Biochemist: What is the target here, and what are we starting from?
The target, a bacterial PIN domain nuclease: MRILLDTHTFLWFIGGNPKLGNYARQVIENTENERLLSVVSLWEMSIKASIGKLRLNLTFPEILSKHIEGNAMKLLHIKPVHLDIVRSLPFHHKDPFDRLIIVQGQSENVLILSRDKVFDTYDKVQRIWEL
The starting antibody Fv, heavy chain (HC) then light chain (LC): VH: EVQLVESGGGLIQPGGSLRLSCAASGLDFDFDLMSWVRQAPGKGLEWVSVIEWDEDTSYADSVKGRFTISRDNSKNTLYLQMNSLRAEDTAVYYCARLAHDDDSWGQGTLVTVSS VL: DIQMTQSPSSLSASVGDRVTITCQASQDISEYLNWYQQKPGKAPKLLIYDANRLATGVPSRFSGSGSGTDFTFTISSLQPEDIATYYCQQVYDDPFTFGQGTRLEIK

Structural biologist: PIN domains are typically metal-dependent nucleases that cut RNA. All the binding results we discuss come out of a model; none is measured. Antibody residues are numbered sequentially along each chain.

Biochemist: And the site?

Structural biologist: It mixes helices and loops. Target Leu11, Ile14, Met45, Leu56 and Ile63 offer a greasy surface, ringed by positive charge from Lys19, Arg25, Lys48, Arg55, Lys66 and Arg115. I call the best design so far the reference, and each variant starts from it.

Biochemist: Take serine in place of HC Asp32, glutamine in place of HC Glu55 and tryptophan in place of LC Tyr32. Asp32 sits lightly by target Gly15, Glu55 forms a salt bridge with Arg55, and Tyr32 packs against Lys19 and Gly21. What do these mutations do to affinity for the target?

Structural biologist: They lower it, by a large predicted margin, so the reference stands. The model finds no reliable complex, which leaves no new contacts to read and no way to tell which mutation is responsible.

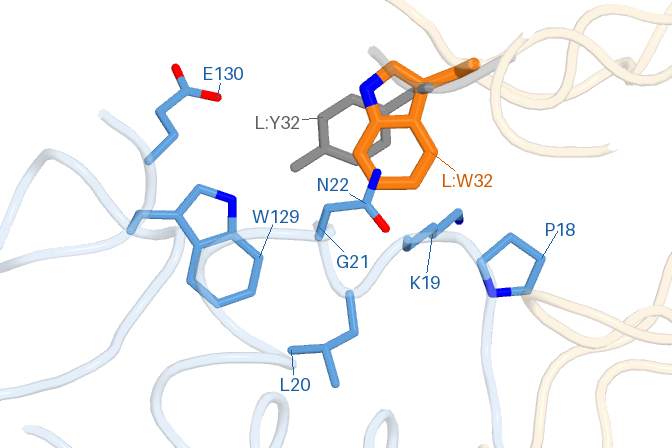
Tryptophan in place of LC Tyr32 near target Lys19, Gly21 and Trp129, with the old side chain gray, the new one orange and target residues blue. Each close-up shows one of several predicted models, with close polar atoms joined by dashes; the text goes by what most predictions agree on, which may be fewer bonds.

Biochemist: Now threonine in place of HC His100, aspartate in place of LC Glu31 and threonine in place of LC Asn52. His100 packs on target Pro18 and Arg25, hydrogen-bonds to Arg25, and pairs backbone to backbone with Gly16. Glu31 lies just within reach of Asn22, and Asn52 has no steady contact. Claim: this variant and the reference bind about equally. True or false?

Structural biologist: False; the variant is predicted to bind better, and it becomes the reference. Thr100 keeps the Gly16 backbone pairing and the Arg25 hydrogen bond, and its side chain adds a bond to the Gly16 backbone. Asp31 now hydrogen-bonds to Asn22. A small polar side chain probably suits position 100, but the gain belongs to the set.

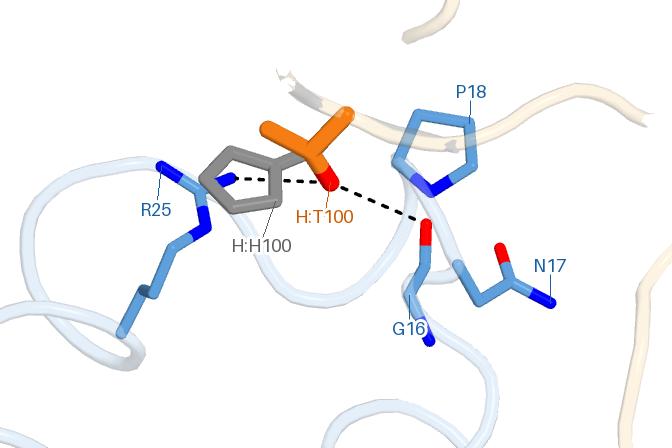
Threonine in place of HC His100, beside target Gly16, Pro18 and Arg25.

Biochemist: Next, tyrosine in place of HC Phe31, glutamate in place of LC Asp31 and leucine in place of LC Tyr49. Phe31 packs on target Leu11, Ile14, Met45, Leu56 and Ile63; Asp31 holds Asn22; Tyr49 just grazes Arg25. Does binding go down?

Structural biologist: Yes, far down in the prediction, and the reference is kept. Again there is no trustworthy complex. Tyrosine's polar hydroxyl may sit poorly in so greasy a pocket, though the other two mutations could also contribute.

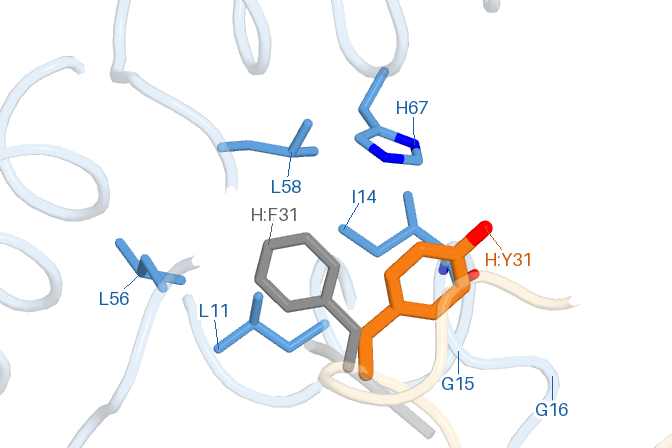
Tyrosine in place of HC Phe31, laid onto the earlier design's pose near target Leu11, Ile14 and Leu56.

Biochemist: If we put histidine in place of HC Glu55, valine in place of HC Leu98 and glutamate in place of LC Phe96, do we lose affinity? Glu55 now only skims target Gly52, Lys53 and Arg55, Leu98 is marginal near Gly16 and Pro18, and Phe96 packs on Lys19.

Structural biologist: Yes, predicted affinity falls sharply, and the reference holds. No dependable interface emerges. Losing the aromatic packing of Phe96 is one candidate cause, but nothing isolates it.

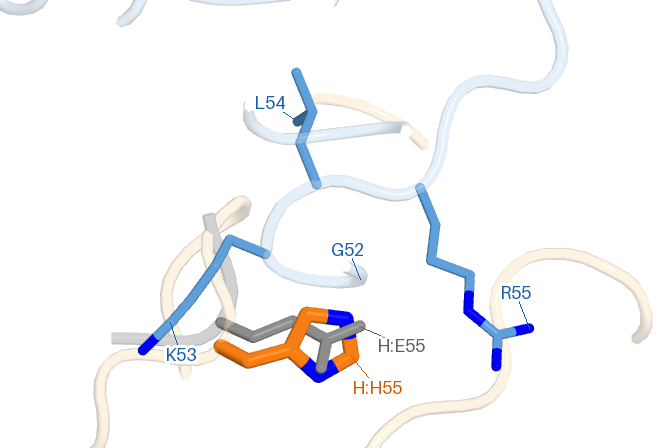
Histidine in place of HC Glu55, near target Gly52, Lys53 and Arg55.

Biochemist: With leucine in place of HC Ala99, lysine in place of LC Asp31 and valine in place of LC Asp50, is binding tightened or loosened? Ala99 is close to target Gly16, Asp31 hydrogen-bonds to Asn22, and Asp50 packs on Asn22 and pairs with Arg25.

Structural biologist: Loosened, by the look of the model, so the reference remains. The antibody settles in a different pose: Leu99 packs on His92, Val50 on Thr121 and Asp123, and Lys31 only brushes Asp123. Removing two negative charges from this basic region may help unseat it.

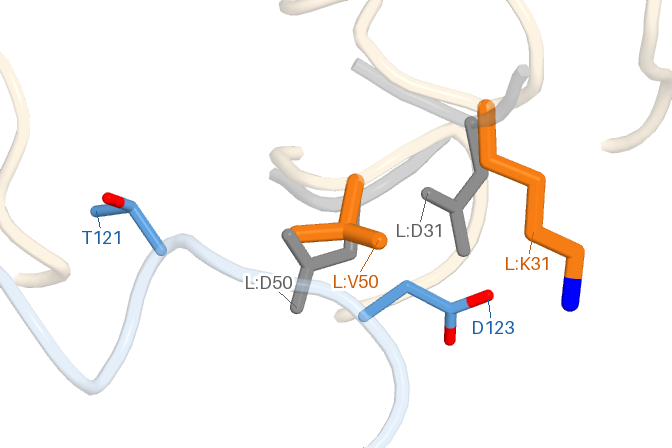
Valine in place of LC Asp50 and lysine in place of LC Asp31, with the old binder laid onto the new pose near target Thr121 and Asp123.

Biochemist: Any binding benefit from threonine in place of HC Glu52, valine in place of HC Thr100 and valine in place of LC Tyr49? Glu52 hydrogen-bonds to target Asn17 and pairs with Lys19, Thr100 bonds to Gly16 and Arg25, and Tyr49 is a slight neighbor of Arg25.

Structural biologist: None; the set is a large predicted liability, and the reference stays put. The model can't place this variant with confidence. Valine cannot replace threonine's side-chain hydrogen bonds, which may be part of the loss.

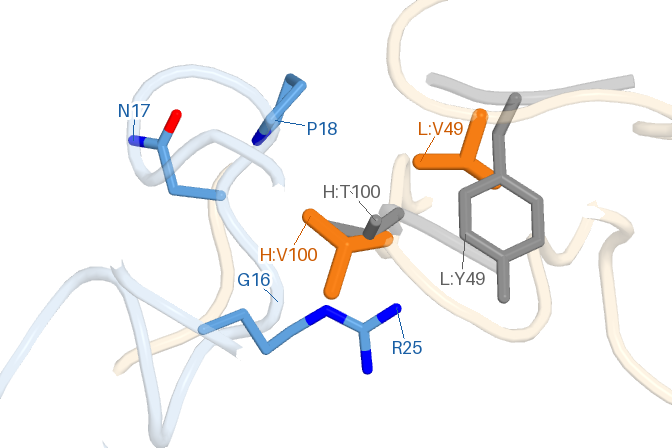
Valine in place of HC Thr100 and of LC Tyr49, near target Gly16, Pro18 and Arg25.

Biochemist: Tell me what asparagine in place of HC Ala99, glutamine in place of LC Tyr32 and glutamate in place of LC Asp94 do to affinity. Ala99 lightly meets target Gly16, Tyr32 packs on Lys19 and Gly21 and hydrogen-bonds to Trp129, and Asp94 pairs with Lys19.

Structural biologist: They leave it about unchanged in the prediction, and the reference is retained. Asn99 packs on Gly16. Gln32 gives up Trp129 but its side chain bonds to the backbone of Pro18 and Lys19. Glu94 keeps the Lys19 salt bridge, as expected from its like charge.

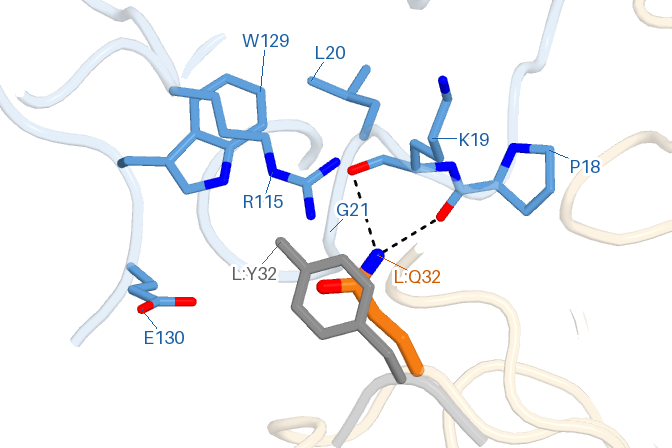
Glutamine in place of LC Tyr32, near target Pro18, Lys19, Gly21 and Trp129.

Biochemist: Consider arginine in place of HC Asp30, leucine in place of HC Phe31 and isoleucine in place of LC Val91. Asp30 packs on target Leu56 and Asn57 and hydrogen-bonds around Asn57 and Leu58, Phe31 fills the greasy pocket, and Val91 packs on Pro18. Does this variant match the reference, true or false?

Structural biologist: False; it is predicted to bind worse, and the reference carries on. Arg30 still reaches Asn57 but also packs on Arg55, Leu31 touches only Ile14 and Gly15, and Ile91 keeps Pro18. HC Asp28 loses its salt bridge with Lys66. Placing arginine beside a like-charged Arg55 may hurt.

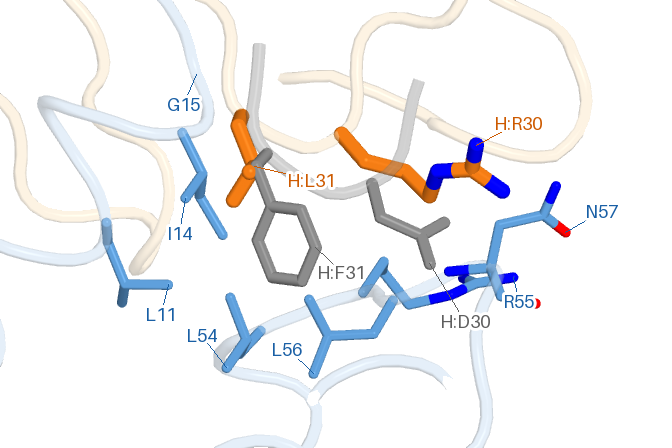
Leucine in place of HC Phe31 and arginine in place of HC Asp30, near target Ile14, Arg55 and Asn57.

Biochemist: After glutamine in place of HC Asp32, glutamate in place of HC Leu33 and phenylalanine in place of HC Leu98, is binding going down? Asp32 is just in range of target Gly15, Leu33 packs on Asn17 and Pro18, and Leu98 has little hold on Gly16 and Pro18.

Structural biologist: No, it goes up in the prediction, and this variant becomes the reference. Glu33 hydrogen-bonds to Asn17 and takes over the Lys19 salt bridge from HC Glu52. Gln32 packs on Gly15, while Phe98 adds little. Elsewhere, LC Asp93 now pairs with Arg115. A polar side chain at 33 plausibly suits Asn17 and Lys19 better than leucine.

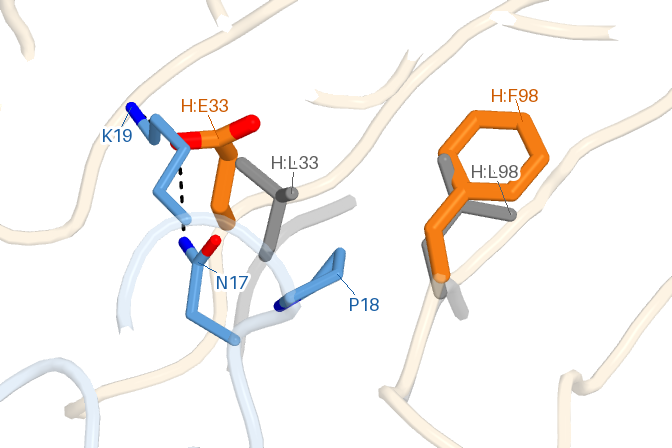
Glutamate in place of HC Leu33 and phenylalanine in place of HC Leu98, near target Asn17, Pro18 and Lys19.

Biochemist: If we make four mutations, tyrosine in place of HC Phe31, LC Asp93 and LC Asp94, and phenylalanine in place of LC Tyr49, do we lose affinity? Phe31 fills its pocket, Asp93 pairs with target Arg115, Asp94 pairs with Lys19, and Tyr49 has no steady contact.

Structural biologist: Yes, predicted affinity falls, and the reference is unchanged. HC Tyr31 drops Met45 and Ile63 and picks up His67. LC Tyr94 packs on Lys19 and Tyr93 scarcely meets Arg115, so both light-chain salt bridges vanish, a likely cost.

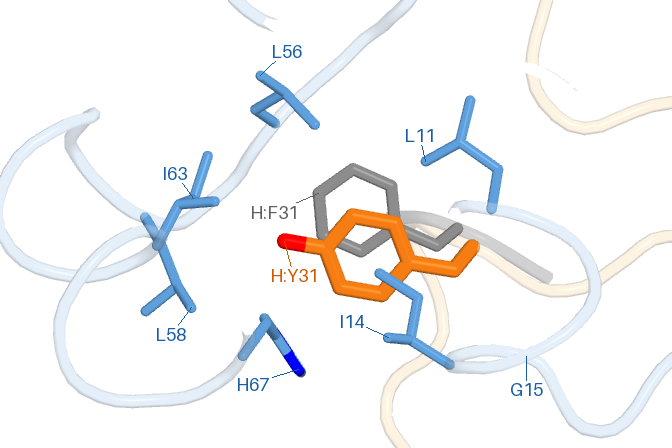
Tyrosine in place of HC Phe31, near target Leu11, Ile14, Leu56 and His67.

Biochemist: With aspartate in place of HC Glu52, methionine in place of HC Glu55, leucine in place of HC Ser58 and threonine in place of HC Asp103, is binding tightened or loosened? Glu52 is now peripheral to target Lys19, Glu55 pairs with Arg55, and the other two have no steady contact.

Structural biologist: Tightened, the model suggests, and this becomes the reference. Met55 gives up the salt bridge but packs on Lys53 and Arg55; the other three positions make much the same contacts as before. Methionine's greasy bulk may help, but the contacts don't fully explain the gain.

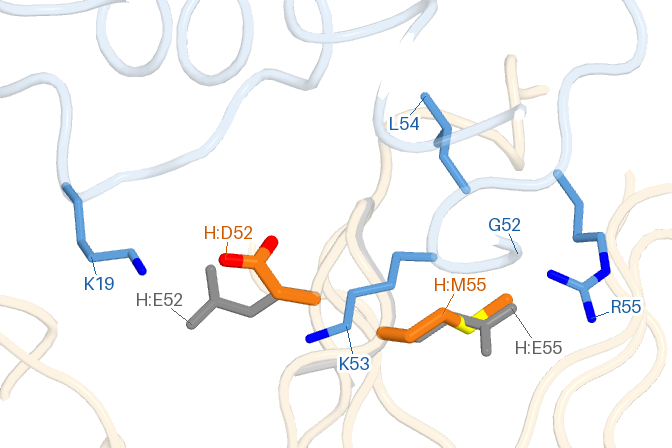
Methionine in place of HC Glu55 and aspartate in place of HC Glu52, near target Lys19, Lys53 and Arg55.

Biochemist: Any benefit from glutamate in place of HC Asp30, lysine in place of HC Phe31 and glycine in place of LC Ser30? Asp30 hydrogen-bonds to target Asn57, Phe31 fills the pocket, and Ser30 is at the fringe near Glu130.

Structural biologist: No, a severe predicted loss instead, and the reference survives. Glu30 keeps Asn57, but Lys31 packs only on Ile14, and HC Asp28 loses Lys66 and His67. A charged lysine is a likely misfit in a greasy pocket.

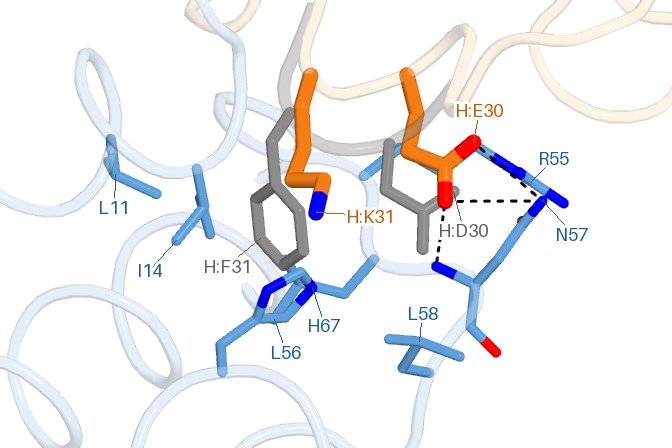
Lysine in place of HC Phe31 and glutamate in place of HC Asp30, near target Leu11, Ile14 and Asn57.

Biochemist: What do serine in place of HC Asp28, isoleucine in place of HC Thr100, aspartate in place of LC Arg53 and tyrosine in place of LC Phe96 do to affinity? Asp28 pairs with target Lys66 and hydrogen-bonds to His67, Thr100 bonds to Gly16 and Arg25, Arg53 is loosely placed by Asn22 and Gln26, and Phe96 packs on Pro18 and Lys19.

Structural biologist: They lower it in the prediction, so the reference stays. Ser28 touches nothing steadily. Ile100 packs more widely, on Asn17, Pro18, Leu20 and Arg25, but loses the side-chain bond to Arg25. Tyr96 keeps its packing and adds hydrogen bonds to Asn17 and Lys19. The lost charge pair with Lys66 is a plausible cause.

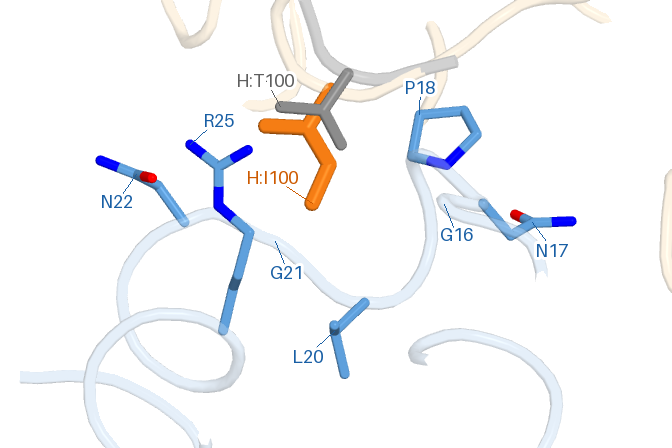
Isoleucine in place of HC Thr100, near target Gly16, Pro18, Leu20 and Arg25.

Biochemist: Try leucine in place of HC Phe31, asparagine in place of HC Gln32, tryptophan in place of HC Thr100 and histidine in place of LC Ser30. Phe31 fills the pocket, Gln32 packs on target Gly15, Thr100 bonds to Gly16 and Arg25, and Ser30 is faintly in touch with Glu130. Equal to the reference, true or false?

Structural biologist: True, about equal in the prediction, and the reference is kept. Leu31 retains only Ile14 and Leu56, and Asn32 loosens from Gly15. Trp100 packs from Gly16 to Arg25 and its side chain bonds to the Leu20 backbone; His30 packs on Glu130. Tryptophan's large surface may offset what leucine gives up.

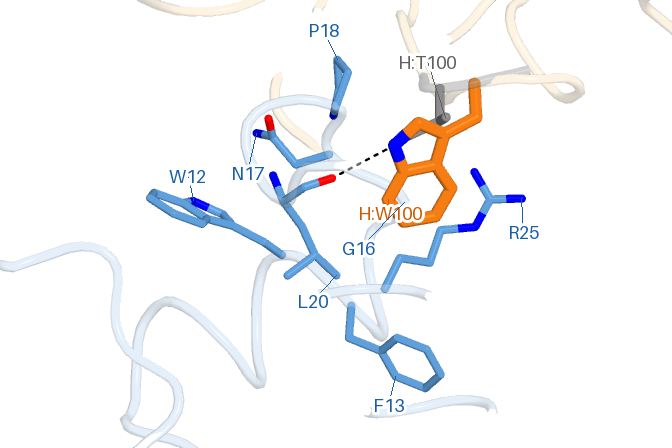
Tryptophan in place of HC Thr100, near target Gly16, Pro18, Leu20 and Arg25.

Biochemist: Now glutamine in place of HC Glu33, tyrosine in place of both HC Trp53 and HC Asp54, and serine in place of LC Arg53. Glu33 pairs with target Lys19, Trp53 packs on Leu11, Lys48 and Leu54, Asp54 pairs with Lys48, and Arg53 is barely engaged. Does binding go down?

Structural biologist: No, it is predicted to go up, and this variant becomes the reference. Gln33 hydrogen-bonds to Asn17 and Lys19. Tyr53 packs on His8, Leu11 and Trp12 and bonds to His8 and Trp12; Tyr54 packs on His8, Leu11, Lys48 and Leu54 and bonds to Glu44. LC Ser53 has no steady contact. Tyrosine can pack and hydrogen-bond at once, which probably suits this mixed surface.

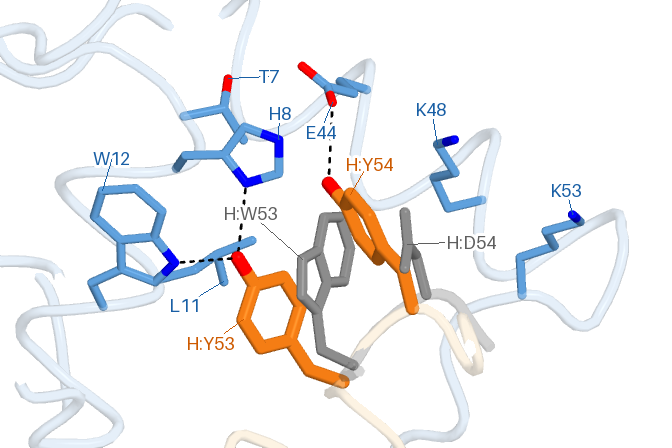
Tyrosine in place of HC Trp53 and of HC Asp54, near target His8, Leu11, Trp12, Glu44 and Lys48.

Biochemist: Which design comes out best overall?

Structural biologist: That reference, the one with the paired tyrosines. It is predicted to bind far better than the start, with a confidently modelled interface.
The final design, heavy chain then light chain: VH: EVQLVESGGGLIQPGGSLRLSCAASGLDFDFQQMSWVRQAPGKGLEWVSVIDYYMDTLYADSVKGRFTISRDNSKNTLYLQMNSLRAEDTAVYYCARFATDDTSWGQGTLVTVSS VL: DIQMTQSPSSLSASVGDRVTITCQASQDISDYLNWYQQKPGKAPKLLIYDATSLATGVPSRFSGSGSGTDFTFTISSLQPEDIATYYCQQVYDDPFTFGQGTRLEIK

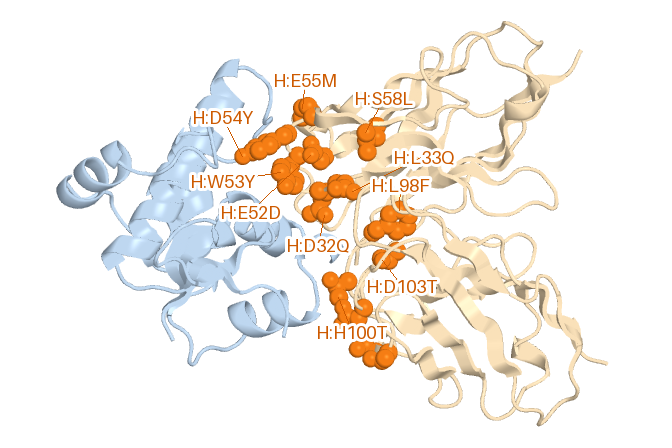
The whole final complex, target pale blue and binder pale orange, with side chains that differ from the start as orange spheres.

Biochemist: So what does this target want from a binder?

Structural biologist: The predictions favor a greasy anchor with acidic and polar groups around it. At HC 31, phenylalanine is favored: tyrosine and lysine appear only in losing sets, and leucine in one losing and one level set. HC 53 and 54 favor tyrosines, and HC 33 a polar glutamate or glutamine facing Asn17 and Lys19.

Biochemist: And the charges?

Structural biologist: Keep acids facing the basic rim: HC Asp28 for Lys66, LC Asp50 for Arg25, LC Asp93 for Arg115, and aspartate or glutamate at LC 94 for Lys19. HC Asp30 also looks worth keeping, for Asn57. HC 55 is an exception, since methionine there belongs to a winning set.

Biochemist: What about HC 100, and what should we avoid?

Structural biologist: Threonine is favored at HC 100; tryptophan comes in a level set, valine and isoleucine in losing ones. Avoid lysine in the greasy pocket, and avoid stripping acids from the rim. Since mutations always come in groups, these are leanings, not proofs, for any single position.